Mutating a minibinder against a bacterial Lrp/AsnC family regulator

A tyrosine on the target's first strand offers a binder both an aromatic face and a hydroxyl. Around it lie hydrophobic side chains, a few charged ones and an extended C-terminal tail. The target is a bacterial Lrp/AsnC family transcriptional regulator, and the starting design is a 68-residue minibinder. All structures here are modeled, so every binding effect is a prediction rather than a measurement.

Target sequence: MTVQAYILIQTDVGKAADVAKAIAALKGVTQSEDVTGPYDVIVRAEARSVDELGRLVIAEVQALEGISRTLTCPVVHI

Starting binder: MKRPRYVLIPFEAKSPEERARLIKKLKKKAKKMMEENDDVKVEIALEEDPEEGTTLIAFIIRYEEDES

Co-folded model of the target and the binder:
Amino acid sequence: MTVQAYILIQTDVGKAADVAKAIAALKGVTQSEDVTGPYDVIVRAEARSVDELGRLVIAEVQALEGISRTLTCPVVHI
Amino acid sequence: MKRPRYVLIPFEAKSPEERARLIKKLKKKAKKMMEENDDVKVEIALEEDPEEGTTLIAFIIRYEEDES
Repeated sequence: MTVQAYILIQTDVGKAADVAKAIAALKGVTQSEDVTGPYDVIVRAEARSVDELGRLVIAEVQALEGISRTLTCPVVHI
Repeated sequence: MKRPRYVLIPFEAKSPEERARLIKKLKKKAKKMMEENDDVKVEIALEEDPEEGTTLIAFIIRYEEDES
């Protein structure tokens, strides 16, 4: 069983592309794109558990330079 | 060439009742959009704020125009 979530990221000005690229290389990340809107990067991630997903967000994503805010939103299956 | 495009439309629900209404409407809209266009993928994701009692609902639309 896997857990899927979107990680919504606000970056410092001009950092979205660099952040999206860095995140795309992380384990568990299936999509990472810079976007326009209230957030700067949309990340889709999968993990084996909520704990593993939390480690991805806290340890890996938030360690990147240029991130001002992250918000993790579990996917609701339609 | 691959150019997946994302559109994120945020909604905020201030109560469990409003959340249920929005999710129901958004699921119906998502199914309809995907039925009408095979190049569109829609997912709904949400995050609850237990301290404020509010919910962020992200309506995420992926356009796959350059898939082949």

At the start, binder strand 2 pairs with the target backbone at Pro74 and Val76, and its Glu43 meets target Arg44 and the tyrosine, Tyr6. Strand 1 covers target Leu8, Gln31, Glu33 and Ile42, strand 3 rests on target Tyr6 and Leu71, and the helix reaches target Ile78. All mutations are in the binder, and each variant is built on and compared with the incumbent, the best design so far.

The first variant carries Pro4→Thr, Tyr6→Phe, Glu47→Ala and Leu56→His; predicted binding is enhanced, and it becomes the incumbent. On strand 1, Thr4 hydrogen-bonds to target Glu33, helped by polar groups that proline lacks. Phe6 gives up the hydrogen bond to target Gln31 and settles against nonpolar Leu8, Pro38 and Ile42. Binder Ala47 keeps target Leu71, His56 loses it, and binder Glu48 gains a backbone pairing with target Thr72. The new hydrogen bonds may help, but no mutation is isolated.

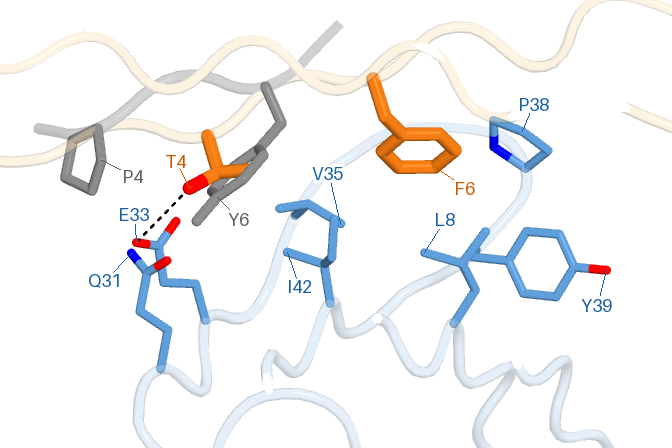
Tyr6→Phe and Pro4→Thr with the old binder laid onto the new pose: old side chains gray, new ones orange, and target residues, including Gln31, Glu33 and Ile42, blue. Dashes in these pictures mark polar contacts in a single prediction; the text follows the consensus of the predictions, so the two can differ.

Here is the call for Leu46→Thr with His56→Leu: predicted binding is up, and both carry forward. Thr46 keeps the backbone bond to target Pro74 but sheds leucine's contact with Val76, while the restored Leu56 only grazes the target. Binder Phe6 gains target Tyr6, Gln31 and Glu33, and binder Thr4 loses its hydrogen bonds to Glu33. Threonine's preference for strands may offset the lost packing.

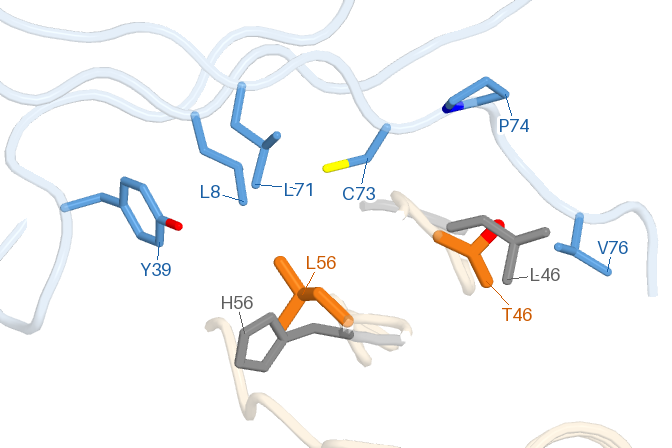
Leu46→Thr and His56→Leu, with target Leu71, Cys73, Pro74 and Val76.

The Lys31→Arg, Met33→Ile variant looks like a better binder than the incumbent in the prediction, and replaces it. On the helix, Arg31 lies against target Ile78 as lysine did, and position 33 makes no lasting contact either way. The contacts do not explain the gain.

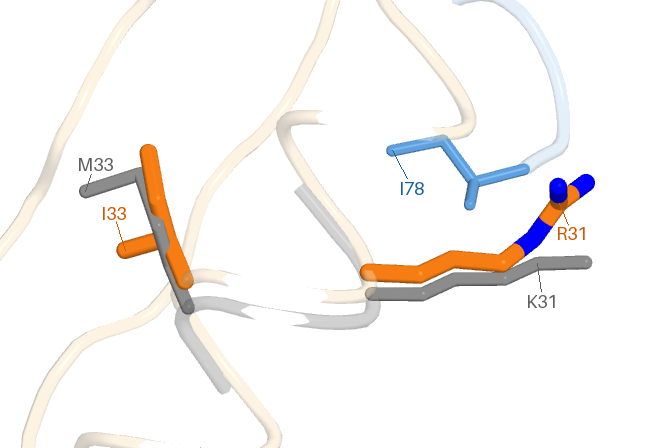
Lys31→Arg and Met33→Ile, with target Ile78.

Relative to the incumbent, Thr4→Arg with Ile44→Tyr is predicted to strongly disfavor complex formation. Binder Tyr44 retains the backbone bond to target Val76 but no longer packs against that residue, suggesting that isoleucine fits the tail better. Arg4 bonds to target Gln31 and leaves Glu33. The salt bridge from binder Arg3 to target Glu33 also goes, as does the hydrogen bond from binder Lys27 to target His77.

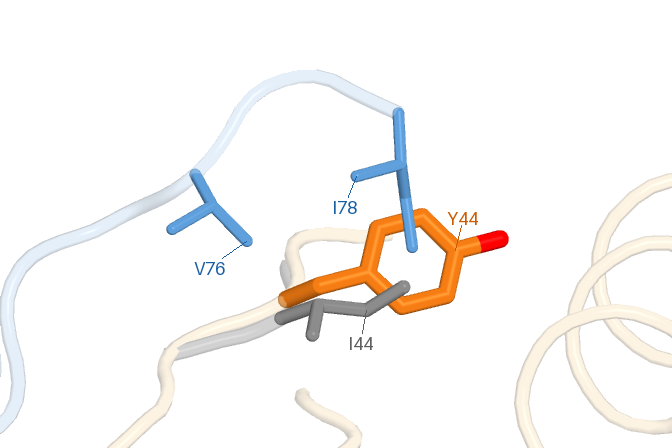
Ile44→Tyr, with target Val76 and Ile78.

Following Arg3→Met, Thr4→Ser, Phe6→Leu and Leu8→Phe, the modeled complex is far less stable. All sit on strand 1. Neutral Met3 cannot replace the salt bridges to target Glu33 and Asp34, Ser4 only brushes Glu33, and Leu6 falls short of target Tyr6. Phe8 adds target Tyr39, apparently too little to compensate.

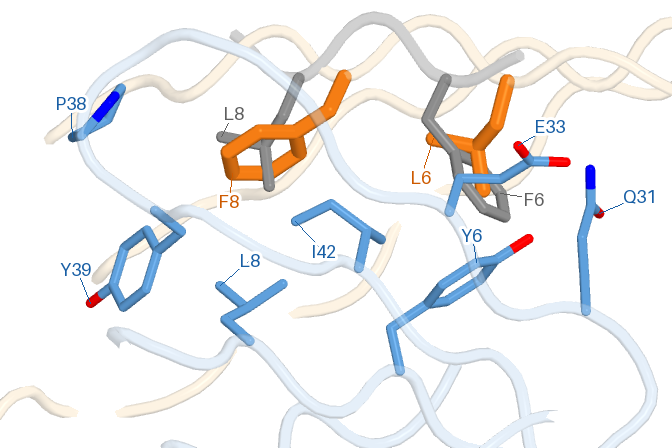
Phe6→Leu and Leu8→Phe, with target Tyr6, Leu8, Tyr39 and Ile42.

The next mutant is Lys27→Glu with Ile60→Arg; predicted binding is greatly diminished. No reliable pose emerges, so only the old contacts offer clues. Lys27 on the helix donates a hydrogen bond to the backbone of target His77, which a glutamate side chain cannot do. Ile60 on strand 3 gives target Tyr6 a nonpolar surface that arginine may disrupt.

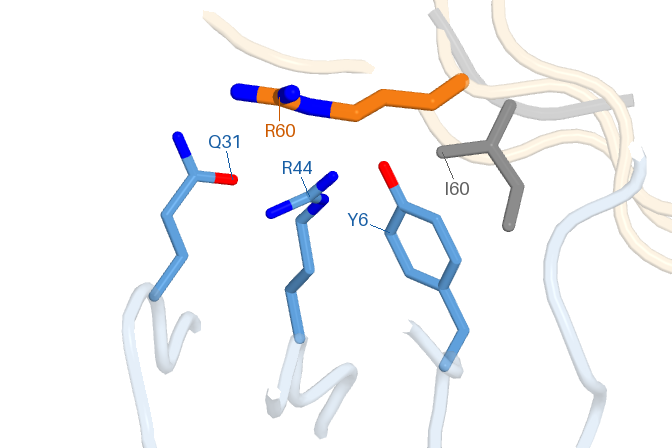
Ile60→Arg, with target Tyr6, Gln31 and Arg44.

Here is the call for Thr4→Arg, Phe6→Trp, Glu43→Asp and Ile60→Glu: computed binding is sharply down. The binder cannot be placed with confidence. In the incumbent, Phe6, Glu43 and Ile60 all touch target Tyr6, so a larger ring, a shorter acid and a new charge together plausibly spoil the fit around it.

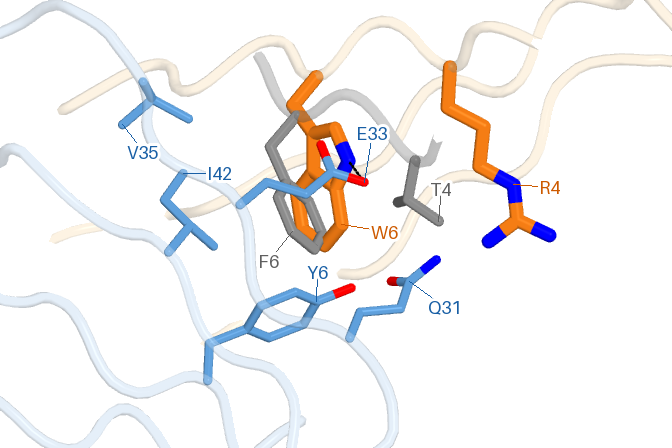
Phe6→Trp and Thr4→Arg, with target Tyr6, Gln31, Glu33 and Ile42.

The Ala45→Arg, Thr46→Leu variant is predicted to be a far worse binder than the incumbent, and its pose is uncertain. Ala45 on strand 2 tucks its methyl against target Tyr6 and Cys73, next to the paired backbones. Since leucine at 46 allows that pairing in earlier designs, crowding by arginine is the likelier cause.

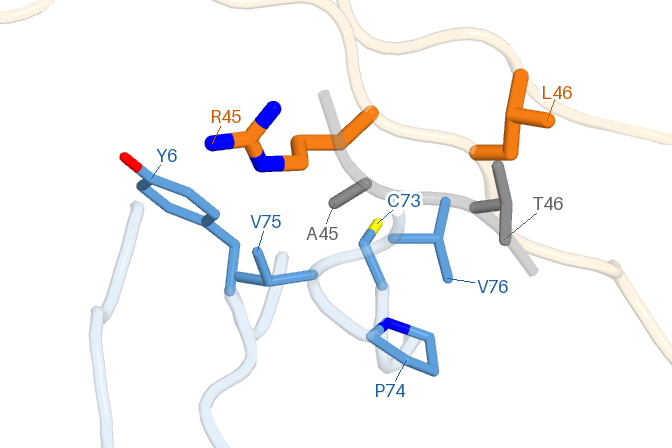
Ala45→Arg and Thr46→Leu, with target Tyr6, Cys73 and Pro74.

Relative to the incumbent, the set Thr4→Met, Phe6→Pro, Leu56→Gly and Arg62→Lys seems to strongly disfavor the modeled complex. Pro6 loses target Tyr6 and Gln31, and binder Arg3 loses target Asp34. Proline removes a backbone amide hydrogen and glycine adds flexibility, so both may weaken the binder's sheet. New hydrogen bonds from Met4 and Lys62 to target Gln31 do not rescue it.

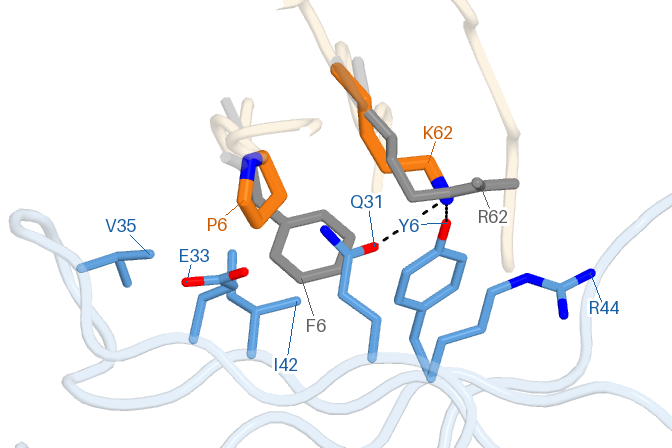
Phe6→Pro and Arg62→Lys, with target Tyr6, Gln31, Ile42 and Arg44.

Following Phe6→Leu and Glu43→Arg, the complex is expected to be much less stable. Arg43 still leans on target Tyr6 but loses the hydrogen bond to it and the salt bridge to target Arg44, whose charge it now shares. Leu6 keeps only target Glu33, and binder Arg3 loses its salt bridges. Charge reversal and thinner packing probably both contribute.

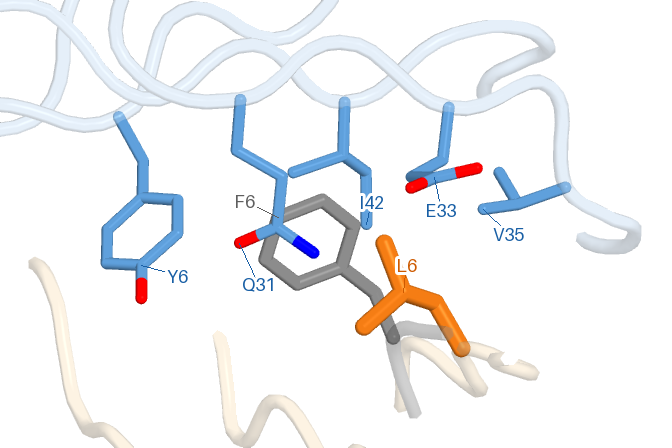
Phe6→Leu, with target Tyr6, Gln31, Glu33 and Ile42.

The next mutant combines Pro10→Glu, Ala47→His and Asp66→Glu; predicted binding is enhanced, making this the incumbent. Where Pro10 had no stable contact, Glu10 lies against target Tyr39 and hydrogen-bonds to it. His47 keeps target Leu71 and trades packing on Cys73 for a hydrogen bond to the Thr72 backbone. Binder Leu8 also gains target Tyr39, and binder Ala45 gains target Val75. Glu66 stays off the interface, so the other two mutations are the likelier contributors.

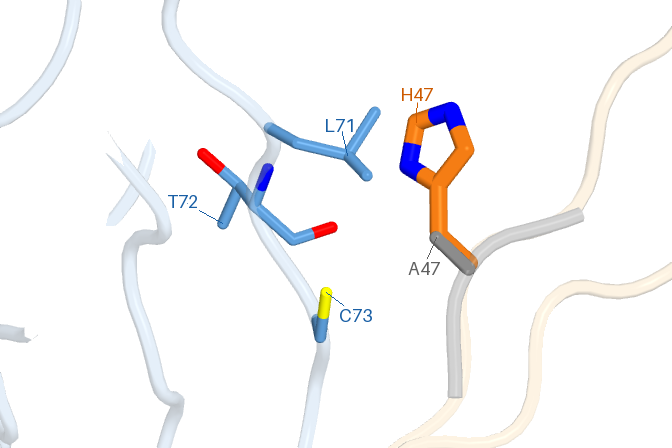
Ala47→His, with target Leu71, Thr72 and Cys73.

Here is the call for Glu10→Ala, Lys27→Arg, Glu43→Asp and Arg62→Trp: predicted binding is down. Ala10 loses target Tyr39 altogether. The shorter Asp43 keeps its polar links to target Tyr6 and Arg44 but misses Val75, and binder Ile44 stops packing against target Val76. Arg27 and Trp62 largely preserve their predecessors' contacts, which points toward the losses at Tyr39 and along the tail.

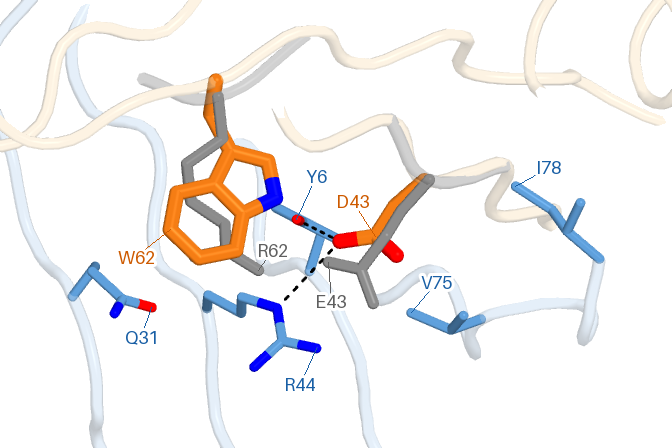
Glu43→Asp and Arg62→Trp, with target Tyr6, Gln31, Arg44 and Val75.

The Glu12→Ile, Lys32→Arg variant looks, as modeled, like neither a better nor a worse binder, so the incumbent stays. Position 12 on strand 1 and position 32 on the helix have no persistent target contact before or after, consistent with the flat result.

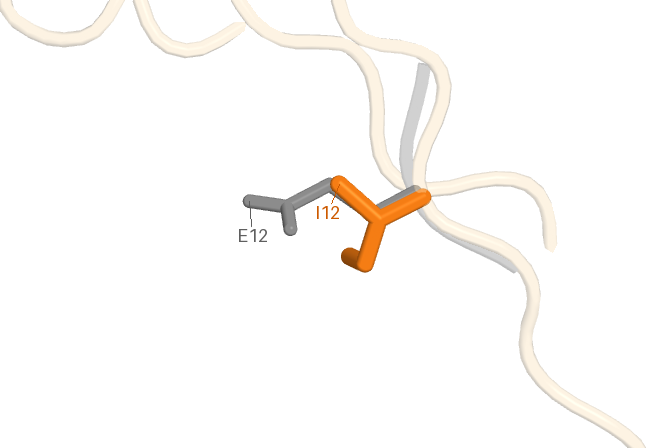
Glu12→Ile, with no target residue near enough to draw.

Relative to the incumbent, Phe6→Leu, Glu43→Arg, Thr46→Asp and Leu56→Phe are predicted to strongly disfavor complex formation. There is no dependable pose to inspect. The first two repeat an unfavorable pair, again removing the acidic partner of target Arg44. Aspartate, a poor strand former, may also unsettle the pairing with target Pro74, while the effect of Phe56 cannot be separated.

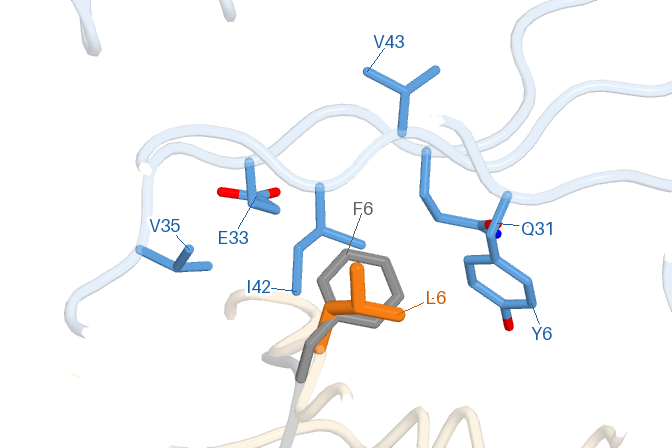
Phe6→Leu with the variant laid onto the earlier design's pose, beside target Tyr6, Gln31, Glu33 and Ile42.

Following Ile23→Leu and Arg62→Lys, the computed complex is less stable. Leu23 on the helix loses a faint touch on target Val76, while Lys62 hydrogen-bonds to target Tyr6 and Gln31. These local changes explain little. The cost may lie elsewhere, as binder Thr4 leaves target Gln31 and Glu33 and binder Lys27 leaves target Ile78.

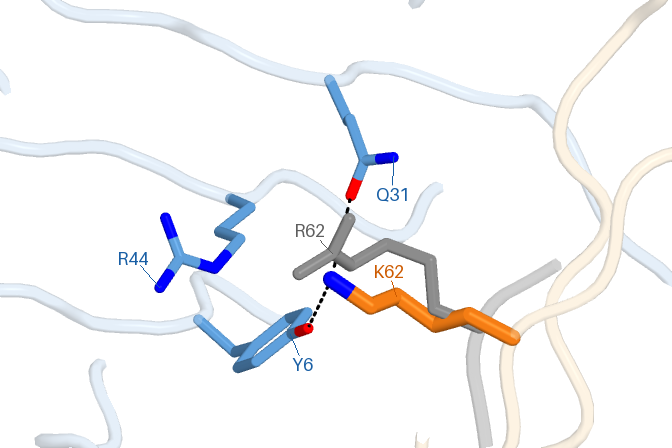
Arg62→Lys, with target Tyr6, Gln31 and Arg44.

The next mutant is Phe6→Met with Ile23→Val; predicted binding is diminished. Met6 keeps target Gln31 and Ile42 and makes a backbone hydrogen bond with Glu33, but loses target Tyr6, so a flexible chain may be a poor substitute for the ring. Val23 skims target Val76 as before. Binder Arg3 loses target Asp34, and binder Leu8 loses target Tyr39.

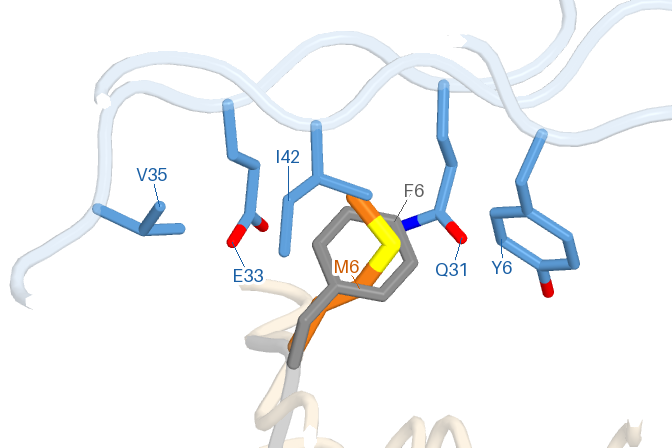
Phe6→Met, with target Tyr6, Gln31, Glu33 and Ile42.

Here is the call for Phe6→His with Ala45→Phe: expected binding is far down, and the pose is unresolved. Histidine brings a smaller, more polar ring to the patch by target Ile42. Phenylalanine at 45 probably overfills the space that alanine occupies among target Tyr6, Cys73 and Val75, as suspected for arginine.

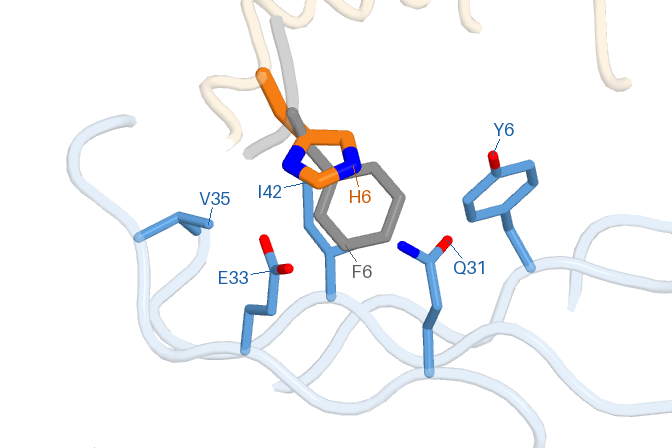
Phe6→His, with target Tyr6, Gln31, Glu33 and Ile42.

The Arg31→Tyr, Arg62→Gly variant looks like a worse binder than the incumbent in the prediction. Tyr31 still covers target Ile78, but Gly62 has no side chain to bond with target Tyr6 or rest on Gln31, and may loosen strand 3. Binder Glu10 also loses its hydrogen bond to target Tyr39. Removing a positive charge near target Arg44 apparently does not repay these losses.

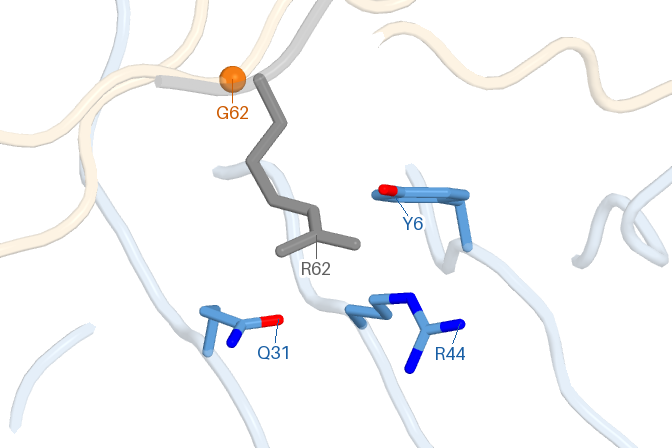
Arg62→Gly, with target Tyr6, Gln31 and Arg44.

Relative to the incumbent, Arg5→Lys with Lys14→His seems to leave predicted complex formation unaffected, and neither is kept. Position 5 on strand 1 retains its charge, position 14 sits in a loop, and neither engages the target steadily with either side chain.

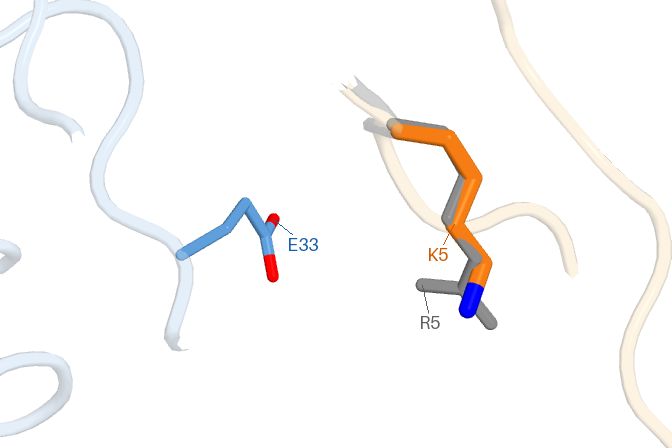
Arg5→Lys, with target Glu33.

The best design overall is the variant that introduces Pro10→Glu, Ala47→His and Asp66→Glu. It also inherits Thr4, Phe6, Arg31, Ile33 and Thr46, has a confidently modeled interface, and is predicted to bind far better than the start.

Final binder: MKRTRFVLIEFEAKSPEERARLIKKLKKKARKIMEENDDVKVEIATHEDPEEGTTLIAFIIRYEEEES

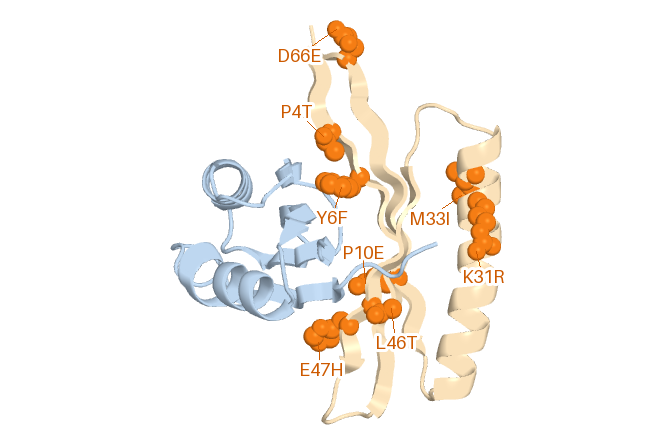
The whole final complex, with the target pale blue, the binder pale orange and side chains that differ from the start as orange spheres.

The predictions favor a binder that pairs a strand with the target's tail and surrounds target Tyr6, though mutations always come in groups, so single-position preferences are inferences. On strand 2, they favor glutamate at 43 for target Tyr6 and Arg44, isoleucine at 44 for Val76 and Ile78, a small alanine at 45, strand-forming threonine at 46 opposite Pro74, and histidine at 47 for Leu71 and Thr72. On strand 1, they favor a positive residue at 3 for target Glu33 and Asp34, threonine at 4, phenylalanine at 6 and leucine at 8 over target Ile42, and a hydrogen-bonding glutamate at 10 for target Tyr39. Nonpolar Ile60 and hydrogen-bonding Arg62 complete the binder's cover of target Tyr6, while long helix side chains at 27 and 31 hold the end of the tail. The predictions argue against bulk at 45, charge reversal at 27 or 43, charge at 60, replacing Phe6, and introducing proline or glycine into the contacting strands.